The target is peptide deformylase from Elusimicrobiota, an enzyme that removes the formyl group from newly made proteins. Its site combines a helix running from about Lys156 to Trp170, a nonpolar stretch from Leu147 to Val154 interrupted by Asp149, and an aromatic loop bearing Phe98, Phe101 and Phe102.

Target sequence: MAVLKICRYGEPVLRQRTKPAEYGEIAGRLPELLRDMWDTCAAANGVGLAANQIGLPLRLAVIALPVGKDQVRRFVLLNPKIVGKAGLMEEDEGCLSFPGFFAPTKRYAEVKVRAQDEEGRHYELSARGLLAKALQHEIDHLDGKLLIDRVAPVDKSQVKDHLKEVVRSWDKPQSNKAGQKQNGKA

The binder is a 64-residue minibinder with three helices. Its first helix lies against the target helix, and its third reaches across the other two regions.

Starting binder: QIYEPLTAREAIRYALDAFERTDDNRELSAITMDLAMRTTDEDTRRYFFEIFLRSERAIELEEQ

Backbone model:
Amino acid sequence: MAVLKICRYGEPVLRQRTKPAEYGEIAGRLPELLRDMWDTCAAANGVGLAANQIGLPLRLAVIALPVGKDQVRRFVLLNPKIVGKAGLMEEDEGCLSFPGFFAPTKRYAEVKVRAQDEEGRHYELSARGLLAKALQHEIDHLDGKLLIDRVAPVDKSQVKDHLKEVVRSWDKPQSNKAGQKQNGKA
Amino acid sequence: QIYEPLTAREAIRYALDAFERTDDNRELSAITMDLAMRTTDEDTRRYFFEIFLRSERAIELEEQ
Repeated sequence: MAVLKICRYGEPVLRQRTKPAEYGEIAGRLPELLRDMWDTCAAANGVGLAANQIGLPLRLAVIALPVGKDQVRRFVLLNPKIVGKAGLMEEDEGCLSFPGFFAPTKRYAEVKVRAQDEEGRHYELSARGLLAKALQHEIDHLDGKLLIDRVAPVDKSQVKDHLKEVVRSWDKPQSNKAGQKQNGKA
Repeated sequence: QIYEPLTAREAIRYALDAFERTDDNRELSAITMDLAMRTTDEDTRRYFFEIFLRSERAIELEEQ
């Protein structure tokens, strides 16, 4: 059992589209690979991990969904495919291959996914909320798509206007500096 | 010389000056990353990380 290196933004394997894997060809090594993926995801405090992110162009991902205090519900996604989608959600999203970075993304609020489990059995899963976001995020990885593909490019005039508004607010009564911690002072 | 940490107000002023001075996505990407690394306020740091990521997205679209 091992914690594997997670590939970072810029590494070519993250852009590689995976092909469907034949369960019978990987069945012998799958239990150990899944244990290593679970350990890697947990060590990084992640909700999910795609095989691309550990350097394997294999159509396999795992999700560890928090469902209670110290409780996770685990999903194995071998050869996953989105077969239904509805609604919209927009929330901050992060990625283990972009440590420290978060951005709002637009995702389907509901998805239906077909995949195979750890024993190669086909199943279907309908999801909302965090699980729906996680499914879309991990399937994106397996398609060679990254969080950066789901964020809007910078709108420089919007950023400039926002920064101007913040600066103007400093002259209003009872304006305060943004919260600065003591250990960060020059 | 290593730069000292920035307050949120200092970082926001620097960012505004940069956005008024240039439209170059690569320059803005580098500046916003630098500001994120130097800013001590978590909300302001997270804002600059987002702008950095969106600037990198813009660079990728230019290269298509």

All structures and binding effects here are computed rather than measured, and may be mistaken. Each round changes the template, the best binder so far.

## Round 1: positions 13 and 47

With Arg13Ala + Tyr47Gly, the binder is predicted to bind about as strongly as the template. In the first helix, Arg13 rests on target Val167, whereas alanine only grazes target Trp170. In the third, glycine gives up the contact of Tyr47 with target His162. Both contacts appear dispensable, although repacking elsewhere may mask their loss. The template stays.

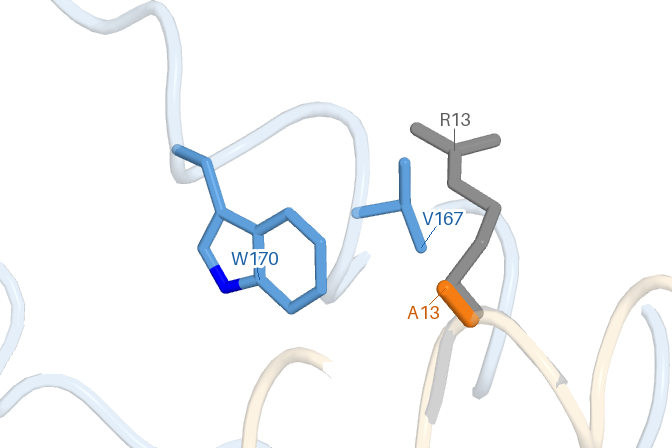
Arg13Ala near target Val167 and Trp170, with the old side chain gray, the new one orange and target residues blue. Each close-up shows one of several predicted models, with close polar atoms joined by dashes; only those that persist from model to model count as bonds in the text.

## Round 2: positions 58 and 60

The interface with Ala58Ser + Glu60Asp is likely better than the template's. Near the end of the third helix, serine turns a faint contact into a hydrogen bond with the backbone of target Val154. The shorter Asp60 loses the salt bridge to target Arg15 and the packing on Ile148, and remains near the like charge of target Asp149. The new hydrogen bond is the plausible benefit, but neither change is tested alone. Both enter the template.

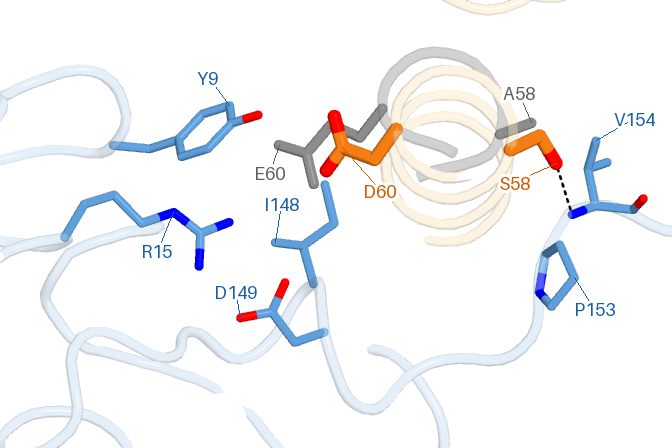
Ala58Ser + Glu60Asp beside target Arg15, Ile148, Asp149 and Val154.

## Round 3: positions 50 and 56

Following Glu50Thr + Glu56Ala, the target is expected to be bound less well than by the template. Both lie in the third helix. Threonine only brushes target Ala103 and Pro104, against which Glu50 packs. Alanine keeps contact with target Ile148 but cannot make the hydrogen bond from Glu56 to target Tyr9. Either loss could be responsible, and the pair is dropped.

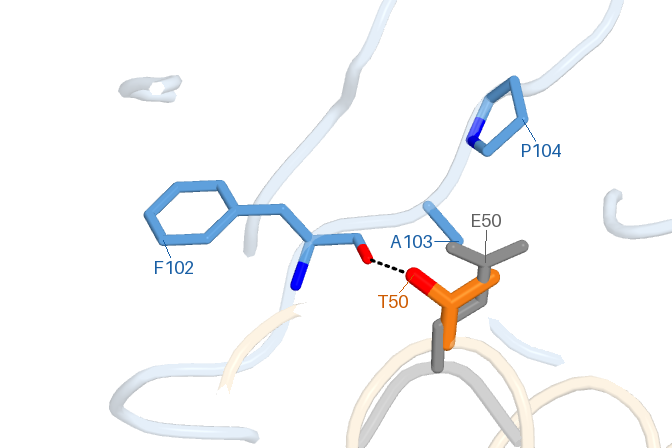
Glu50Thr beside target Phe102, Ala103 and Pro104.

## Round 4: position 51

Ile51Met is predicted to be a neutral change. Isoleucine and methionine alike sit at the fringe of target Val154 and Val159, so the more flexible nonpolar chain finds little extra surface to cover. Ile51 remains.

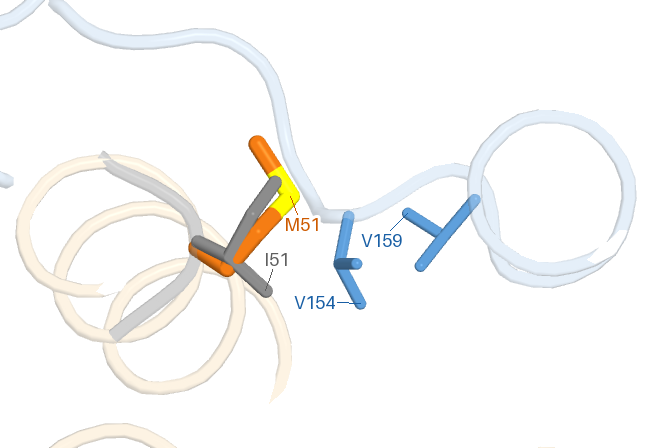
Ile51Met near target Val154 and Val159.

## Round 5: position 50

With Glu50Thr alone, the binder is predicted to bind more strongly than the template. Threonine makes less contact with target Ala103 and Pro104, so direct packing does not explain the gain. Around it, binder Ala36 and Met37 settle onto target Phe101 in place of Phe52 and Leu53, and binder Arg45 forms a hydrogen bond to the backbone of target Gly100. A smaller, uncharged residue may let the aromatic loop seat differently.

Thr50 is carried forward. The result also points to Glu56Ala as the costly change in round 3.

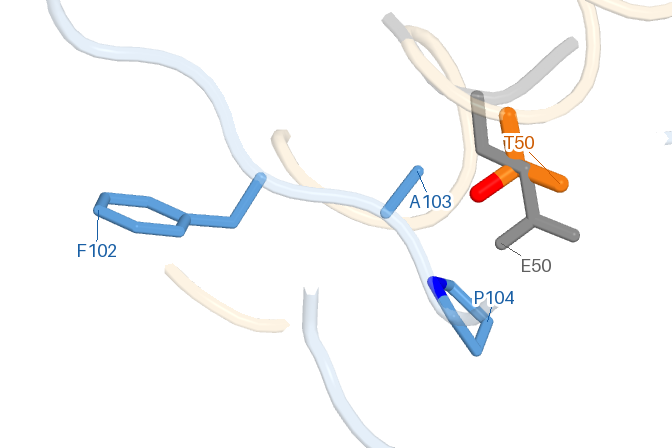
Glu50Thr with target Phe102, Ala103 and Pro104.

## Round 6: positions 13 and 19

The interface with Arg13Glu + Phe19Tyr is likely far worse than the template's. Glu13 reverses a charge and lies against target Trp170 instead of Val167. Tyr19, also in the first helix, keeps the phenylalanine's contacts with target Lys156 and Val159 and adds Lys160. Farther away, the contacts of binder Ala36, Met37 and Arg45 with the aromatic loop disappear. The blame cannot be divided from this pair, and neither change is kept.

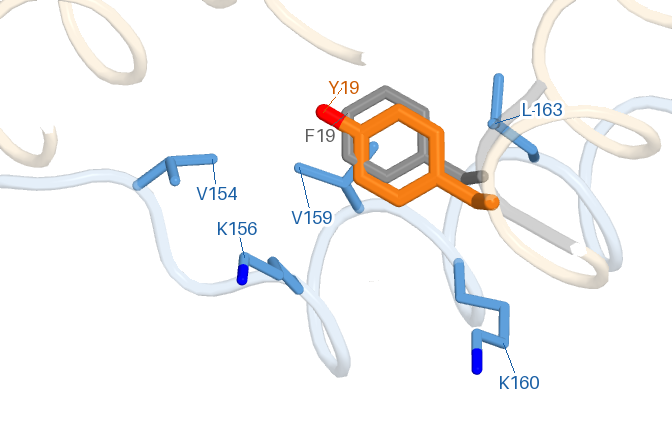
Phe19Tyr among target Lys156, Val159, Lys160 and Leu163.

## Round 7: positions 16 and 23

Following Leu16Phe + Asp23Ala, predicted binding is much weaker than the template's. Phe16 meets the same target residues as leucine: Leu163, Lys164 and Val167. Ala23, in the loop after the first helix, retains a backbone hydrogen bond to target Lys156 but removes a negative charge near it. The whole binder shifts, again pulling Ala36, Met37 and Arg45 off the aromatic loop. The bulkier ring may wedge the helices apart, though the lost charge could also matter. The template stands.

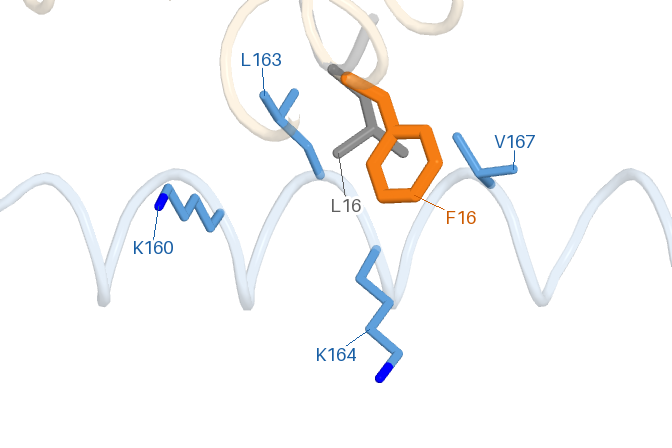
Leu16Phe against target Leu163, Lys164 and Val167.

## Round 8: position 19

Phe19Tyr alone amounts to a large predicted setback. The ring still lies on target Lys156 and Val159 and reaches Lys160, but binder Asn25 loses its hydrogen bond to target Lys156, and binder Ala36 and Met37 leave target Phe101. The added hydroxyl probably fits poorly among the valine and the nonpolar stems of the lysines. This change could account for round 6 by itself, and Phe19 stays.

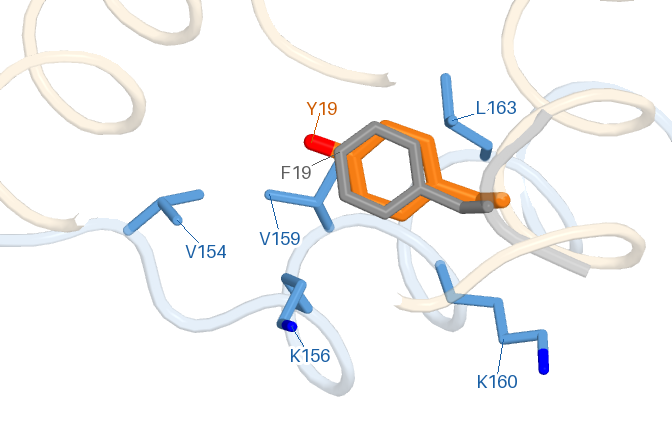
Phe19Tyr beside target Lys156, Val159 and Lys160.

## Round 9: position 51

With Ile51Leu, the binder is expected to bind about as strongly as the template. Leucine rests more fully on target Val159 than isoleucine does, without an evident benefit. Taken with methionine, this suggests a position tolerant of different aliphatic shapes. The change is not adopted.

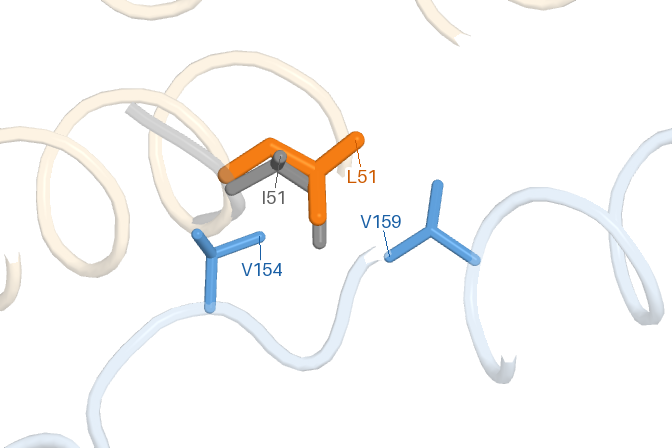
Ile51Leu near target Val154 and Val159.

## Round 10: positions 19 and 56

The interface with Phe19Leu + Glu56Arg is likely worse than the template's. Leucine preserves the contacts with target Lys156 and Val159 and adds Lys160. Arg56 loses the glutamate's hydrogen bond to target Tyr9 and hardly reaches either Tyr9 or Ile148, while its neighbor, binder Arg57, loses a salt bridge to target Asp149. This agrees with a preference for glutamate at 56, although the missing ring at 19 may contribute. Both changes are discarded.

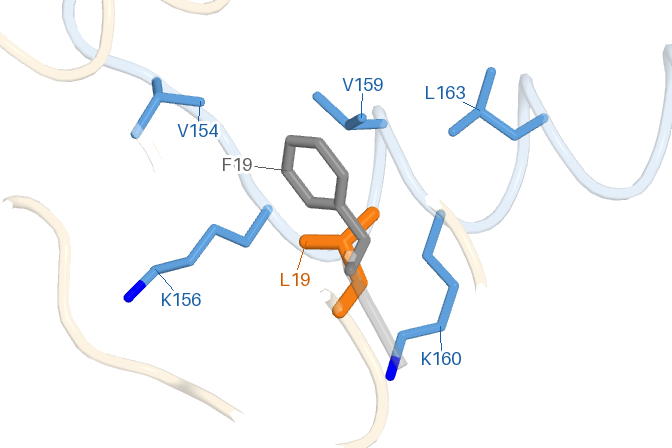
Phe19Leu among target Lys156, Val159, Lys160 and Leu163.

## Round 11: position 20

Following Glu20Arg, the target should be bound about as well as by the template, according to the prediction. In the first helix, Glu20 lies against target Lys160, whereas arginine only skims Lys160 and Lys164. Reversing the charge beside two lysines might seem costly, but flexible surface chains can probably avoid one another in water. Glu20 is retained.

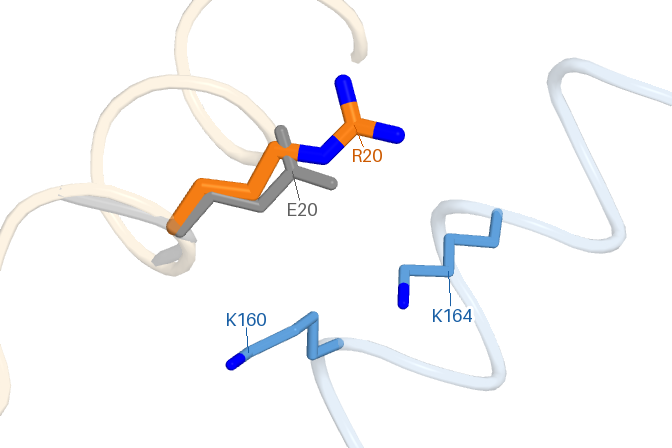
Glu20Arg near target Lys160 and Lys164.

## Round 12: positions 40 and 55

Thr40Ser + Ser55Ala is computed to be a neutral change. Position 40, in a binder loop, has no lasting target contact with either residue, and position 55 only grazes target Val154 in both forms. Binder Arg54 loses hydrogen bonds to the backbone of target Ala152 and Pro153, with no apparent net cost. The template is unchanged.

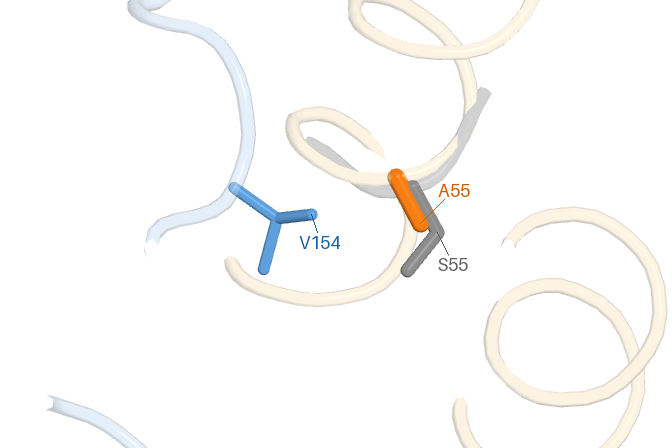
Ser55Ala next to target Val154.

## Round 13: positions 23 and 46

With Asp23Glu + Arg46Lys, the binder is predicted to bind more strongly than the template. Glu23 keeps the backbone hydrogen bond to target Lys156, and its longer side chain adds a salt bridge to that lysine. Early in the third helix, Lys46 preserves the salt bridge to target Asp92 and also packs against Asp92 and Phe102. Both changes keep their charge while apparently improving the fit, and either may supply the gain. They join the template together.

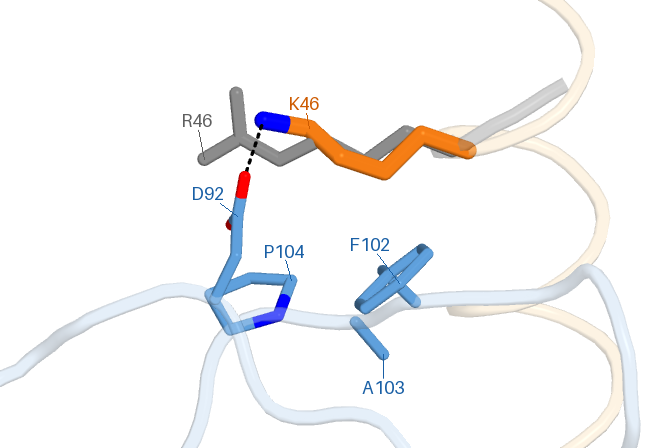
Arg46Lys beside target Asp92 and Phe102.

## Round 14: positions 49 and 58

The interface with Phe49Asn + Ser58Ala is likely far worse than the template's. Phe49 nestles among target Phe98, Phe101, Phe102 and Ala103. Asparagine retains only Phe101 and gains a hydrogen bond to the backbone of target Gly100, which binder Arg45 loses. Ala58, meanwhile, gives up the hydrogen bond to target Val154. A small polar group is probably a poor substitute for a ring in this aromatic cluster, but the two costs cannot be separated. Neither change is kept.

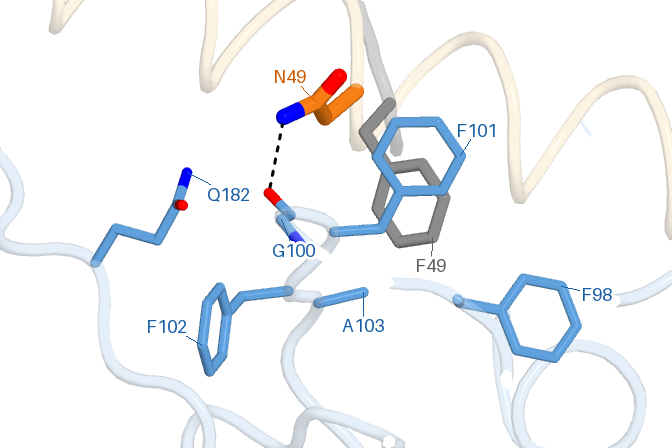
Phe49Asn among target Phe98, Gly100, Phe101, Phe102 and Ala103.

## Round 15: positions 13 and 15

Following Arg13Met + Ala15Asp, the target is expected to be bound far less well than by the template. Met13 makes more contact than arginine, lying on target Lys164, Val167 and Arg168. Asp15 loses the light touch of alanine on target Leu163. Binder Ile12 leaves target Val166, binder Phe19 leaves Val159, and the salt bridge from binder Glu23 to target Lys156 breaks. A charge facing nonpolar surface may unseat the first helix, though methionine could share the blame. The pair is dropped.

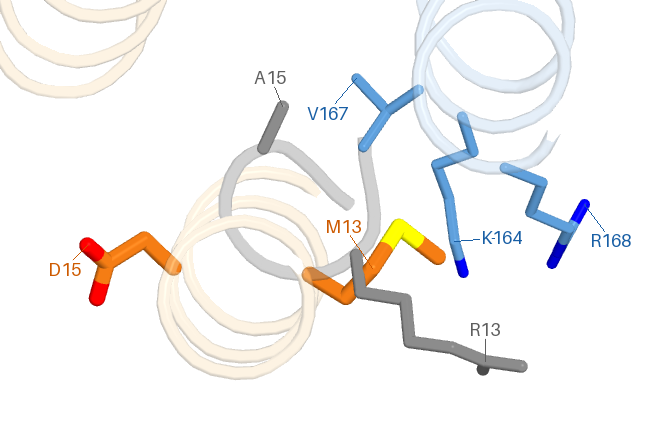
Arg13Met + Ala15Asp near target Lys164, Val167 and Arg168, with the old binder laid onto the new pose.

## The resulting binder

The best design overall is the template from round 13, carrying Asp23Glu + Arg46Lys + Glu50Thr + Ala58Ser + Glu60Asp. Its predicted binding is far better than that of the starting binder, and its interface is modelled with confidence. In this model, binder Asp60 does reach target Arg15 for a salt bridge.

Final binder: QIYEPLTAREAIRYALDAFERTEDNRELSAITMDLAMRTTDEDTRKYFFTIFLRSERSIDLEEQ

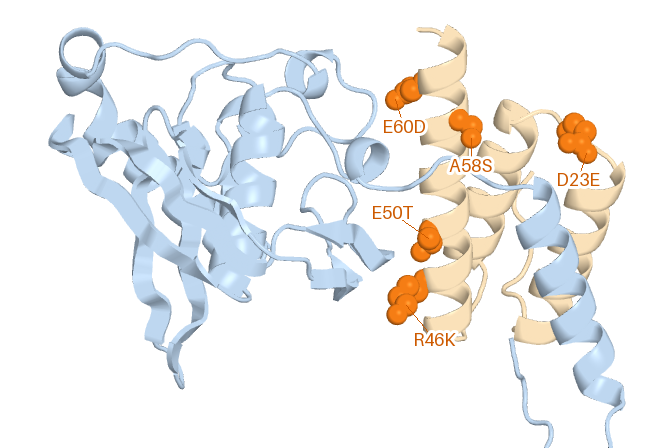
The final complex, with the target pale blue, the binder pale orange and side chains that differ from the start as orange spheres.

## What the target wants

Along the target helix, the predictions favor a nonpolar binder face of Ile12, Leu16 and Phe19, with Glu23 reaching target Lys156. At the aromatic loop they favor the ring of binder Phe49 and a small, uncharged Thr50, with Lys46 paired to target Asp92. Farther along, binder Leu53, Arg54 and Arg57 cover the stretch from target Leu147 to Val154, flanked by hydrogen bonds from Glu56 to target Tyr9 and from Ser58 to the target backbone. Binder positions 20, 40, 47, 51 and 55 appear tolerant of the replacements tried.

The clearest things to avoid are a hydroxyl on the ring at binder position 19 and the loss of glutamate at 56. Extra bulk at 16, a charge at 15 and a small polar residue at 49 are also suspect, though each is seen only alongside another change.